This site on a bacterial SDR family oxidoreductase posed a mixed chemical problem. Aromatic and methionine side chains, mostly on loops, lay among charged groups and open backbone, so a binder had to cover greasy surface without stranding polar atoms. All structures and binding outcomes here were computational predictions, presumably reasonable guesses, and none was measured.

Target sequence: MLIDLSGQVAIVTGASRGVGRATAIRLSQLGASVALLGRNQAALERTAELCREHAEIAGCWSPELSDTEELAAAVHDISESCGRIDILVNNAGVFYPARLDSADPFDIDRMLDVNLKGLLHATRICLPYLKESCMARGRAVVVNISSNAGRFGIPGEAAYCASKHGVMGFSEGLFQEERELGLKVCTICPGWIATEMVEESGIDMDRAIKPSEVAEMVATVVRWPDNSCPTEIRLYPQRSPV

Starting 72-residue minibinder: MDRDLEEFLEFLRQYLDLYQFYFIFYADDGDEEADKLFEELKQAMKKASPDDADSVEEARSKFKKFRDYLNQ

Here is the predicted structure of the unmutated complex.
Amino acid sequence: MLIDLSGQVAIVTGASRGVGRATAIRLSQLGASVALLGRNQAALERTAELCREHAEIAGCWSPELSDTEELAAAVHDISESCGRIDILVNNAGVFYPARLDSADPFDIDRMLDVNLKGLLHATRICLPYLKESCMARGRAVVVNISSNAGRFGIPGEAAYCASKHGVMGFSEGLFQEERELGLKVCTICPGWIATEMVEESGIDMDRAIKPSEVAEMVATVVRWPDNSCPTEIRLYPQRSPV
Amino acid sequence: MDRDLEEFLEFLRQYLDLYQFYFIFYADDGDEEADKLFEELKQAMKKASPDDADSVEEARSKFKKFRDYLNQ
């Protein structure tokens, strides 16, 4: 039986738009109090408005994810405000497509710093609070939004693939460390179309995965029964968008 | 294959990869600035020709602007 999220506190990174926004809204619809992290203030406030239609929210914060002190301060504020943290959705990410021989070193560093190191530190900083929820209530959940690039190499995306593969290895390690306390750790890998020499006609947007579909998978994992854990979900377009 | 054409096809691949990333992770729930920047990029891509260096440079400029907006 899937659980109700009333009384639970969920942190969502990258919550200003897209999958992060859709996830925050969906968790609010299920009764969670969401803490929204994002860099675009106006977009983040729009997400907050949409969430308040369904539940009270914990608030909005705009830490730089590569800055561990800003991130720790935000998590501390959430903990003081709410008294608990039950769910962490690591969705924030950046993407700079380039073949390696023409990639800007700064873009490589940025993808590693946000997609991998930022995710690791957000999780590390939240972990004491997540473990408190495990000890008090038998469960807490980390959901990491990775990509098809987390399991497969893709031309033009070598550094991005490295960052997303790192997320997969980290997630598996964390689950093995903390599963006995009741911490669920799940990666969601939305499918990605290999676009080498693709038609000029572009992509059929109606066939691509929608942010709300990823959000529904997050909601499913977060509500999953105590006796098992979905550790990896791959989500592909049913029909090719190209 | 002509070097200018090869570079243009690689740029086209990057454009389609960024398009998919935007759609999957950041797709439209009222981000008017993203929609505007994407439309400007689409129009520049339609005009871009490997035989017209200025048209390709305009498209690259719009691509960088959109990419940077998505990654902020």

Each mutant was built on the running best. Swapped residues belong to the binder, and their contact partners to the target.

## Mutant 1

Phe21Leu and Phe23Leu, in helix 1, came with the loop swap Gly30Ile. Phe21 had rested on Phe95 and Trp192, Phe23 on Met205 and Ala208, and Gly30 had grazed Arg21. Given these swaps, the model expected diminished binding. It could not place the binder reliably, leaving the cause open.

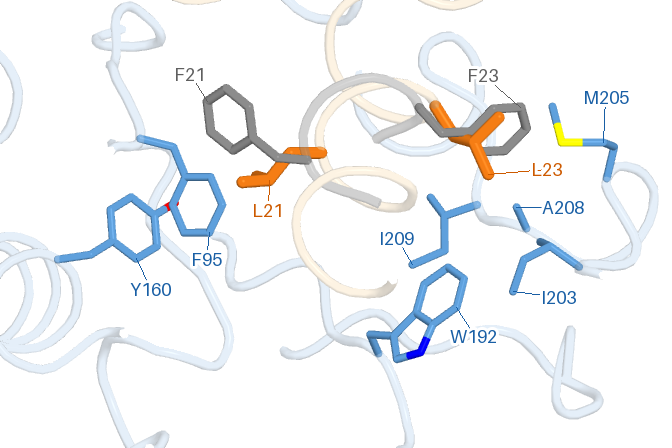
Phe21Leu and Phe23Leu near Phe95, Trp192 and Met205, with old side chains gray, new ones orange and target residues blue. Dashes in these pictures mark polar contacts in a single prediction; only those that persist from model to model count as bonds in the text.

## Mutant 2

Tyr26Phe removed a hydroxyl from a helix 1 ring lying against Arg17. Bearing this swap, the binder was predicted to bind about as strongly, and the running best stood. Phe26 still met Arg17, suggesting that the hydroxyl was dispensable.

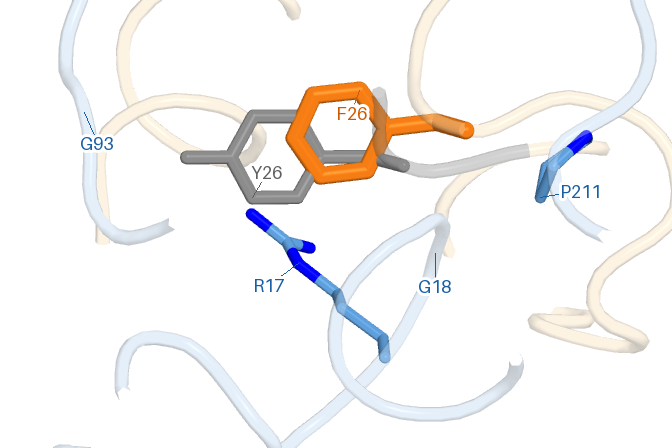
Tyr26Phe beside target Arg17 and Gly18.

## Mutant 3

Gln20Phe replaced a helix 1 amide that touched Ile193 and Ile203 and hydrogen-bonded to the Ile193 backbone. The computed outcome against the running best was a wash, and the swap was dropped. Phe20 reached Trp192, Met205 and other nonpolar residues, perhaps offsetting the lost bond and the separation of binder Phe21 and Phe25 from Trp192.

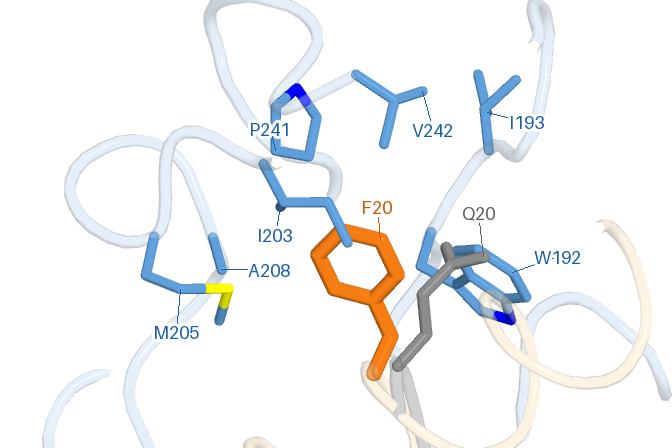
Gln20Phe among target Trp192, Ile193, Ile203 and Met205.

## Mutant 4

Asp17Ser was paired with Gln72Glu. Asp17, in helix 1, had leaned on Phe95 near Glu157, while terminal Gln72 had brushed Arg17, Arg39 and Asn40. Given both swaps, the model expected improved binding, and they were kept. Ser17 retained Phe95 and hydrogen-bonded to Glu157, whereas Glu72 found no lasting partner. Relief of acid-to-acid repulsion was plausible, though neither swap was tested alone.

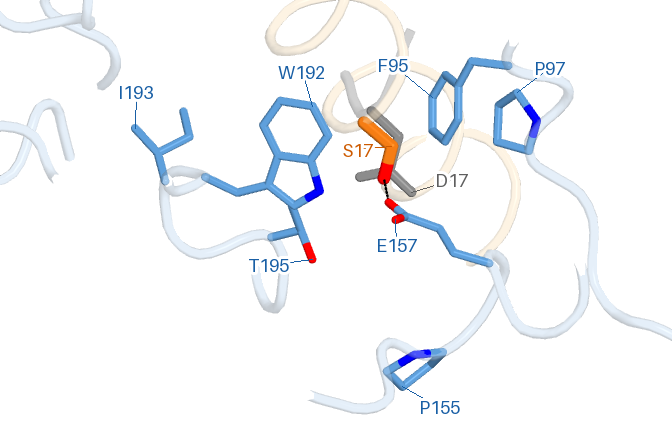
Asp17Ser near target Phe95 and Glu157.

## Mutant 5

Gln14Leu and Arg67Tyr altered helices 1 and 3. Gln14 had touched Pro97, and Arg67 had lain on Tyr96 while pairing with Asp107. Bearing these swaps, the binder was predicted to bind less strongly. No dependable pose emerged, so blaming the missing salt bridge remained a guess.

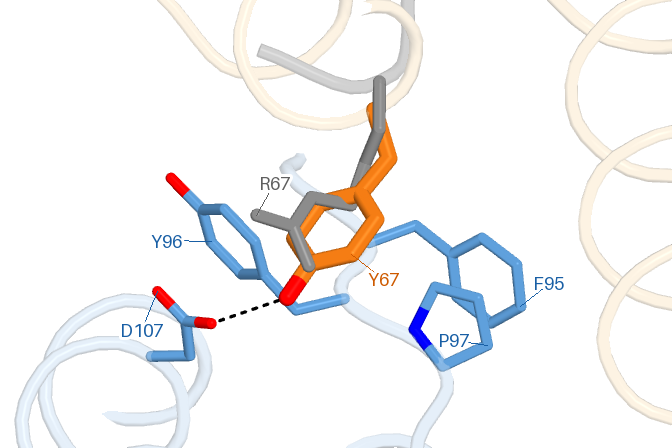
Arg67Tyr near target Tyr96 and Asp107.

## Mutant 6

Ser17Arg and Tyr19Glu added charges to helix 1, where Ser17 had met Phe95 and Glu157, and Tyr19 had met Glu200 and Met205. The predicted outcome was a draw with the running best, and neither was kept. The arginine formed a salt bridge with Glu157, while Glu19 retained only Met205. A benefit and a cost may have cancelled.

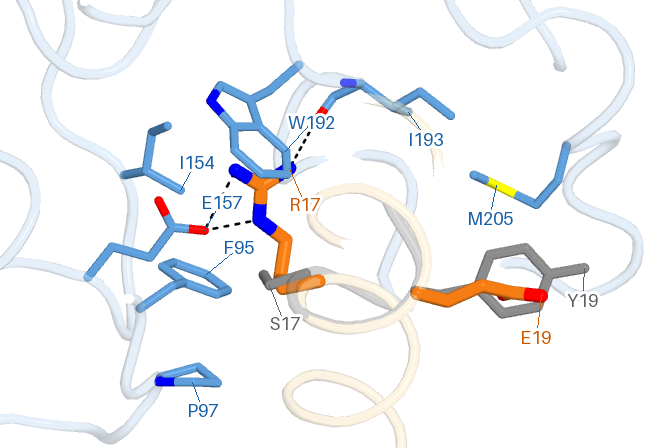
Ser17Arg and Tyr19Glu with target Phe95, Glu157 and Met205.

## Mutant 7

Gln14Asn shortened the side chain on Pro97, and Tyr69Asp replaced a helix 3 ring that skimmed Arg17. Given this pair, the model expected weaker binding. Asp69 paired with target Arg17, but Asn14 left Pro97 and the binder shifted, separating its Glu10 from Arg99 and its Ser17 from Phe95. That displacement may have outweighed the new salt bridge.

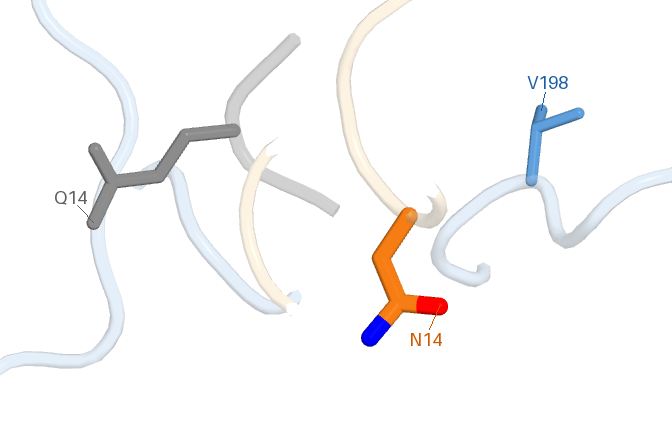
Gln14Asn near target Val198, with the old binder overlaid on the new pose.

## Mutant 8

Gln14Tyr, Gln20Phe and Phe21Gln rearranged the rings on helix 1. Gln14 had contacted Pro97, Gln20 had met Trp192 and Ile193, and Phe21 had rested on Phe95 and Trp192. Bearing all three, the binder was predicted to bind less strongly. Tyr14 and Gln21 found backbone hydrogen bonds and Phe20 found nonpolar neighbours, but the pose moved. Binder positions 17 and 21 both lost Phe95, a possible cause.

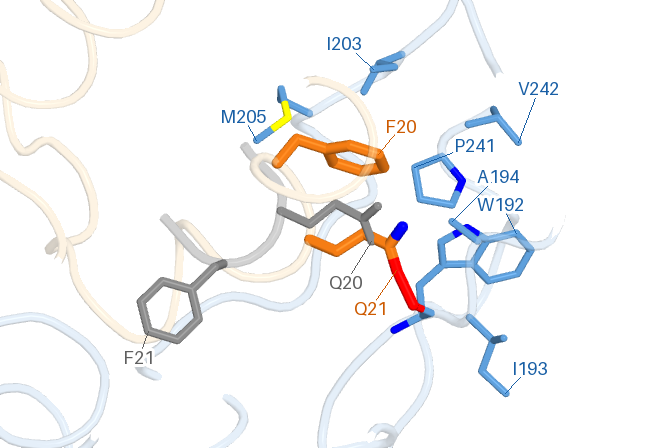
Gln20Phe and Phe21Gln among target Trp192, Ile203 and Met205.

## Mutant 9

Leu16Glu replaced a helix 1 contact with Val198 and Ile203, and Ala27Ser changed a loop residue just reaching Pro211. Against the running best, the computed outcome was a wash, so both were dropped. The new residues made only glancing contacts, suggesting that the leucine's packing was not essential.

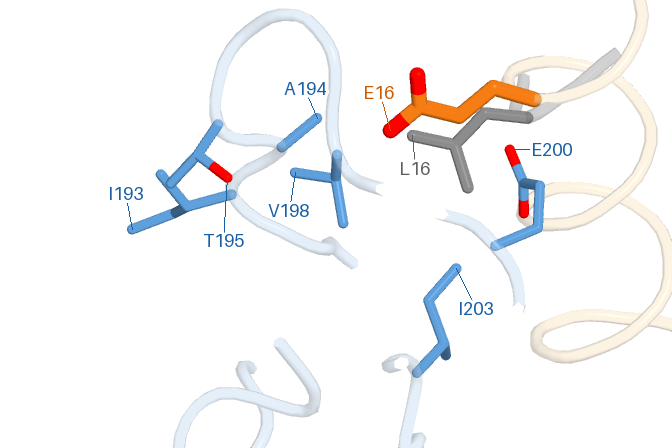
Leu16Glu near target Val198, Glu200 and Ile203.

## Mutant 10

Ala27Val, Asp29Tyr and Tyr69Leu came together. Loop residue Asp29 had touched Arg17 and hydrogen-bonded with Gly18 and Arg21, while Ala27 and Tyr69 had grazed Pro211 and Arg17, respectively. Given these swaps, the model expected diminished binding. The binder docked differently, with Val27 and Leu69 on Arg17 and Tyr29 on Met205, possibly because a polar anchor had gone.

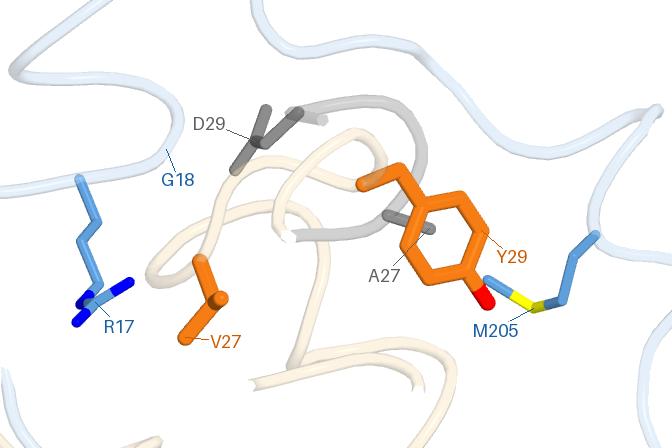
Asp29Tyr and Ala27Val with target Arg17, Gly18 and Met205, the old binder overlaid on the new pose.

## Mutant 11

Leu12Lys changed a helix 1 residue that had no consistent target partner. Bearing the lysine, the binder was predicted to bind more strongly, and it became the running best. Lys12 formed a salt bridge with Glu199. Complementary charge probably helped, even as binder Ser17 and Gln20 lost hydrogen bonds.

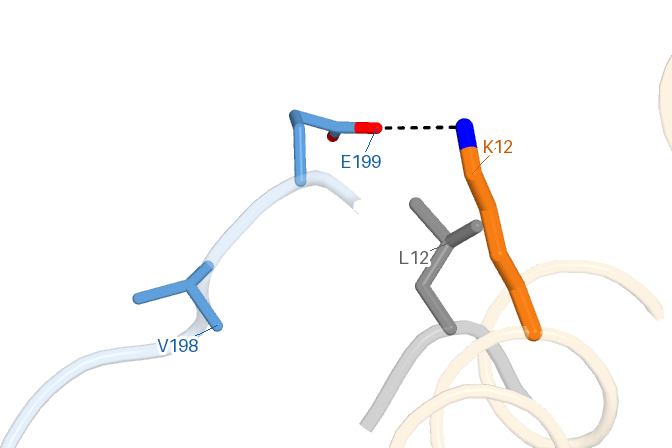
Leu12Lys beside target Val198 and Glu199.

## Mutant 12

Arg13Leu removed a helix 1 charge that only brushed Met197. The predicted outcome relative to the running best was a loss. Leu13 brushed Met197 too, so local contacts did not explain it, although binder Ile24 and Tyr69 lost interactions farther away.

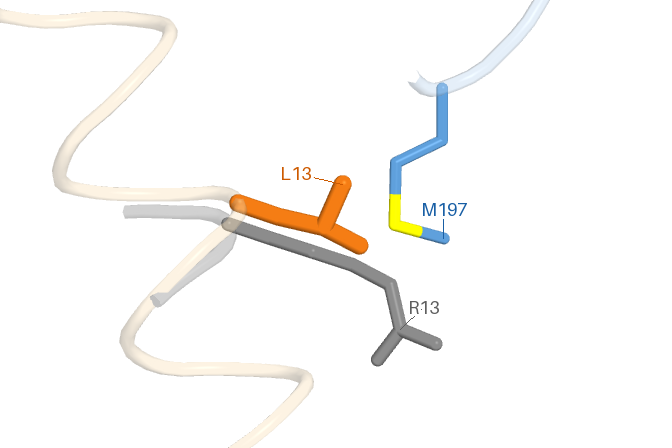
Arg13Leu beside target Met197.

## Mutant 13

Lys12Arg exchanged the partner of Glu199 for another cation. Given this swap, the model expected essentially unaltered binding, and lysine stayed. Arg12 merely skirted Glu199 and Glu200, suggesting that positive charge near these acids mattered more than a particular salt bridge.

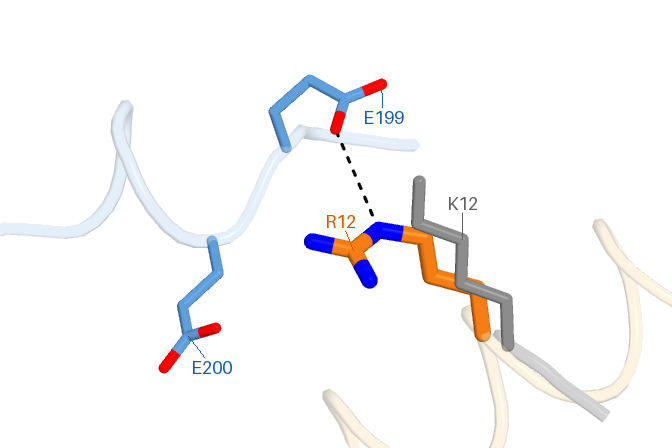
Lys12Arg near target Glu199 and Glu200.

## Mutant 14

Lys12Tyr and Phe23Tyr replaced the lysine paired with Glu199 and the ring on Met205 and Ala208. Bearing both tyrosines, the binder was predicted to hold less strongly. Tyr12 hardly reached Val198, Tyr23 kept only Met205, and binder Tyr15 and Leu16 left Glu200. Lost charge or extra bulk could have been responsible.

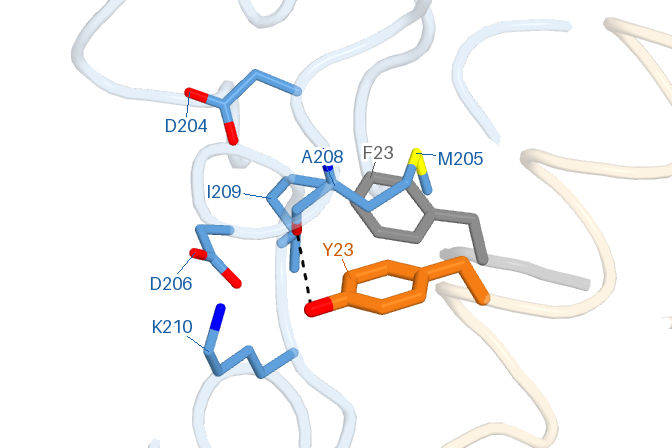
Phe23Tyr near target Met205 and Ala208.

## Mutant 15

Phe23Ala removed the ring on Met205 and Ala208, while Tyr26Phe trimmed the one on Arg17 and Gly18. The computed outcome against the running best was a gain, and both were carried forward. Ala23 met Trp192 and Met205, Phe26 retained Arg17, and binder Gln20 hydrogen-bonded to Trp192. Alanine may have let the helix settle against Trp192, since Tyr26Phe alone had been neutral, albeit in an earlier background.

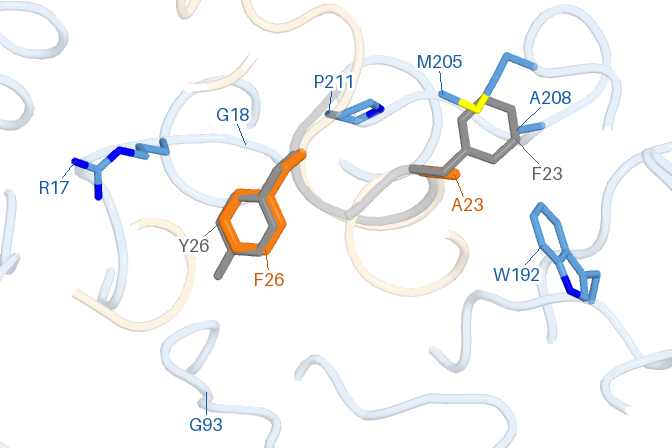
Phe23Ala and Tyr26Phe with target Arg17, Trp192 and Met205.

## Mutant 16

Gln14Leu replaced an amide lying on Pro97 and Ala98. Given this swap alone, the model expected little change in binding, and it was set aside. Leu14 kept both contacts and added Gly156, perhaps balancing the departure of binder Tyr15 and Leu16 from Glu200.

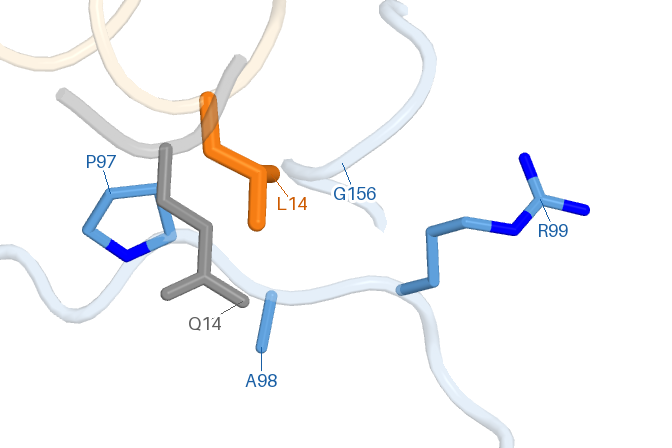
Gln14Leu against target Pro97, Ala98 and Gly156.

## Mutant 17

Gln14Leu was combined with Ser17Asn and Phe21Trp. Gln14 had touched Pro97 and Ala98, Ser17 had met Phe95 and Pro97, and Phe21 had lain on Phe95. Bearing these swaps, the binder was predicted to bind more strongly, and all were kept. Leu14 added Gly156, Asn17 touched Phe95 and Glu157 and bonded to the Pro155 backbone, and Trp21 covered Val94 and Phe95. Leucine alone had been neutral, so the gain probably needed the new amide, the broader ring or both.

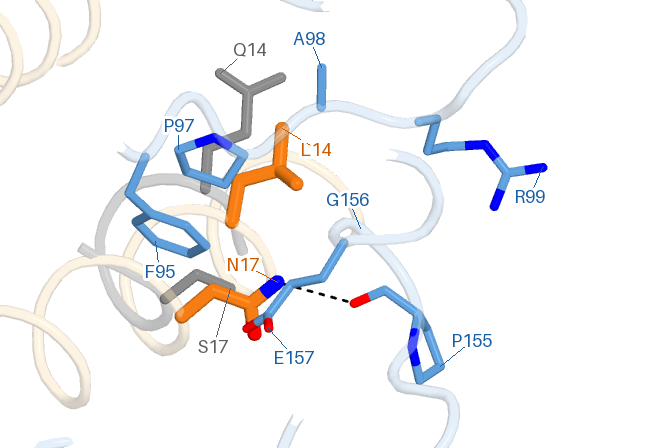
Ser17Asn and Gln14Leu among target Phe95, Pro97, Pro155 and Glu157.

## What the predictions favored

Mutant 17 was the overall best, predicted to be far better than the start and to have a confidently modelled interface. It carried Leu12Lys, Gln14Leu, Asp17Asn, Phe21Trp, Phe23Ala, Tyr26Phe and Gln72Glu.

Final sequence: MDRDLEEFLEFKRLYLNLYQWYAIFFADDGDEEADKLFEELKQAMKKASPDDADSVEEARSKFKKFRDYLNE

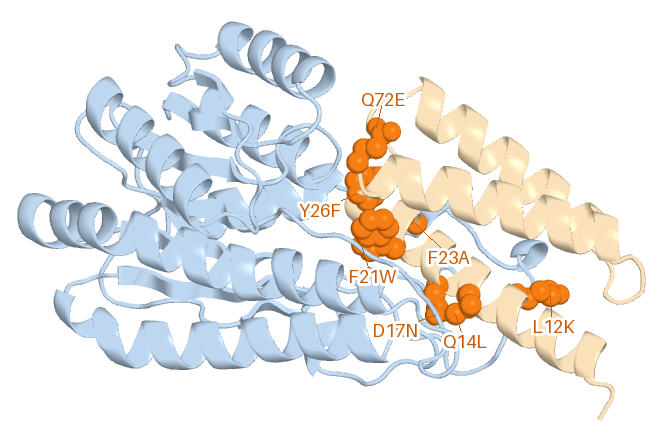
The final complex, with the target pale blue, the binder pale orange and side chains changed from the start as orange spheres.

Helix 1 carried most of the modelled interface. There the predictions favored an aromatic at binder position 21 against Phe95, a small residue at 23 beside Trp192, a cation at 12 near Glu199, and a neutral polar group at 17 near Glu157. Binder Ile24 and Phe25, never varied, lay on Pro190, with Phe25 also bonding backbone to backbone with Val19. Outside that helix, binder Asp29 and Arg67 paired with target Arg21 and Asp107. Binder positions 16 and 26 tolerated the swaps tried.

The predictions disfavored replacing binder Arg13 with leucine. Less certainly, because these swaps came in groups, they argued against an acid at 17, a shortened side chain at 14, losing the ring at 21, and trading the charges at 12, 29 or 67 for tyrosine.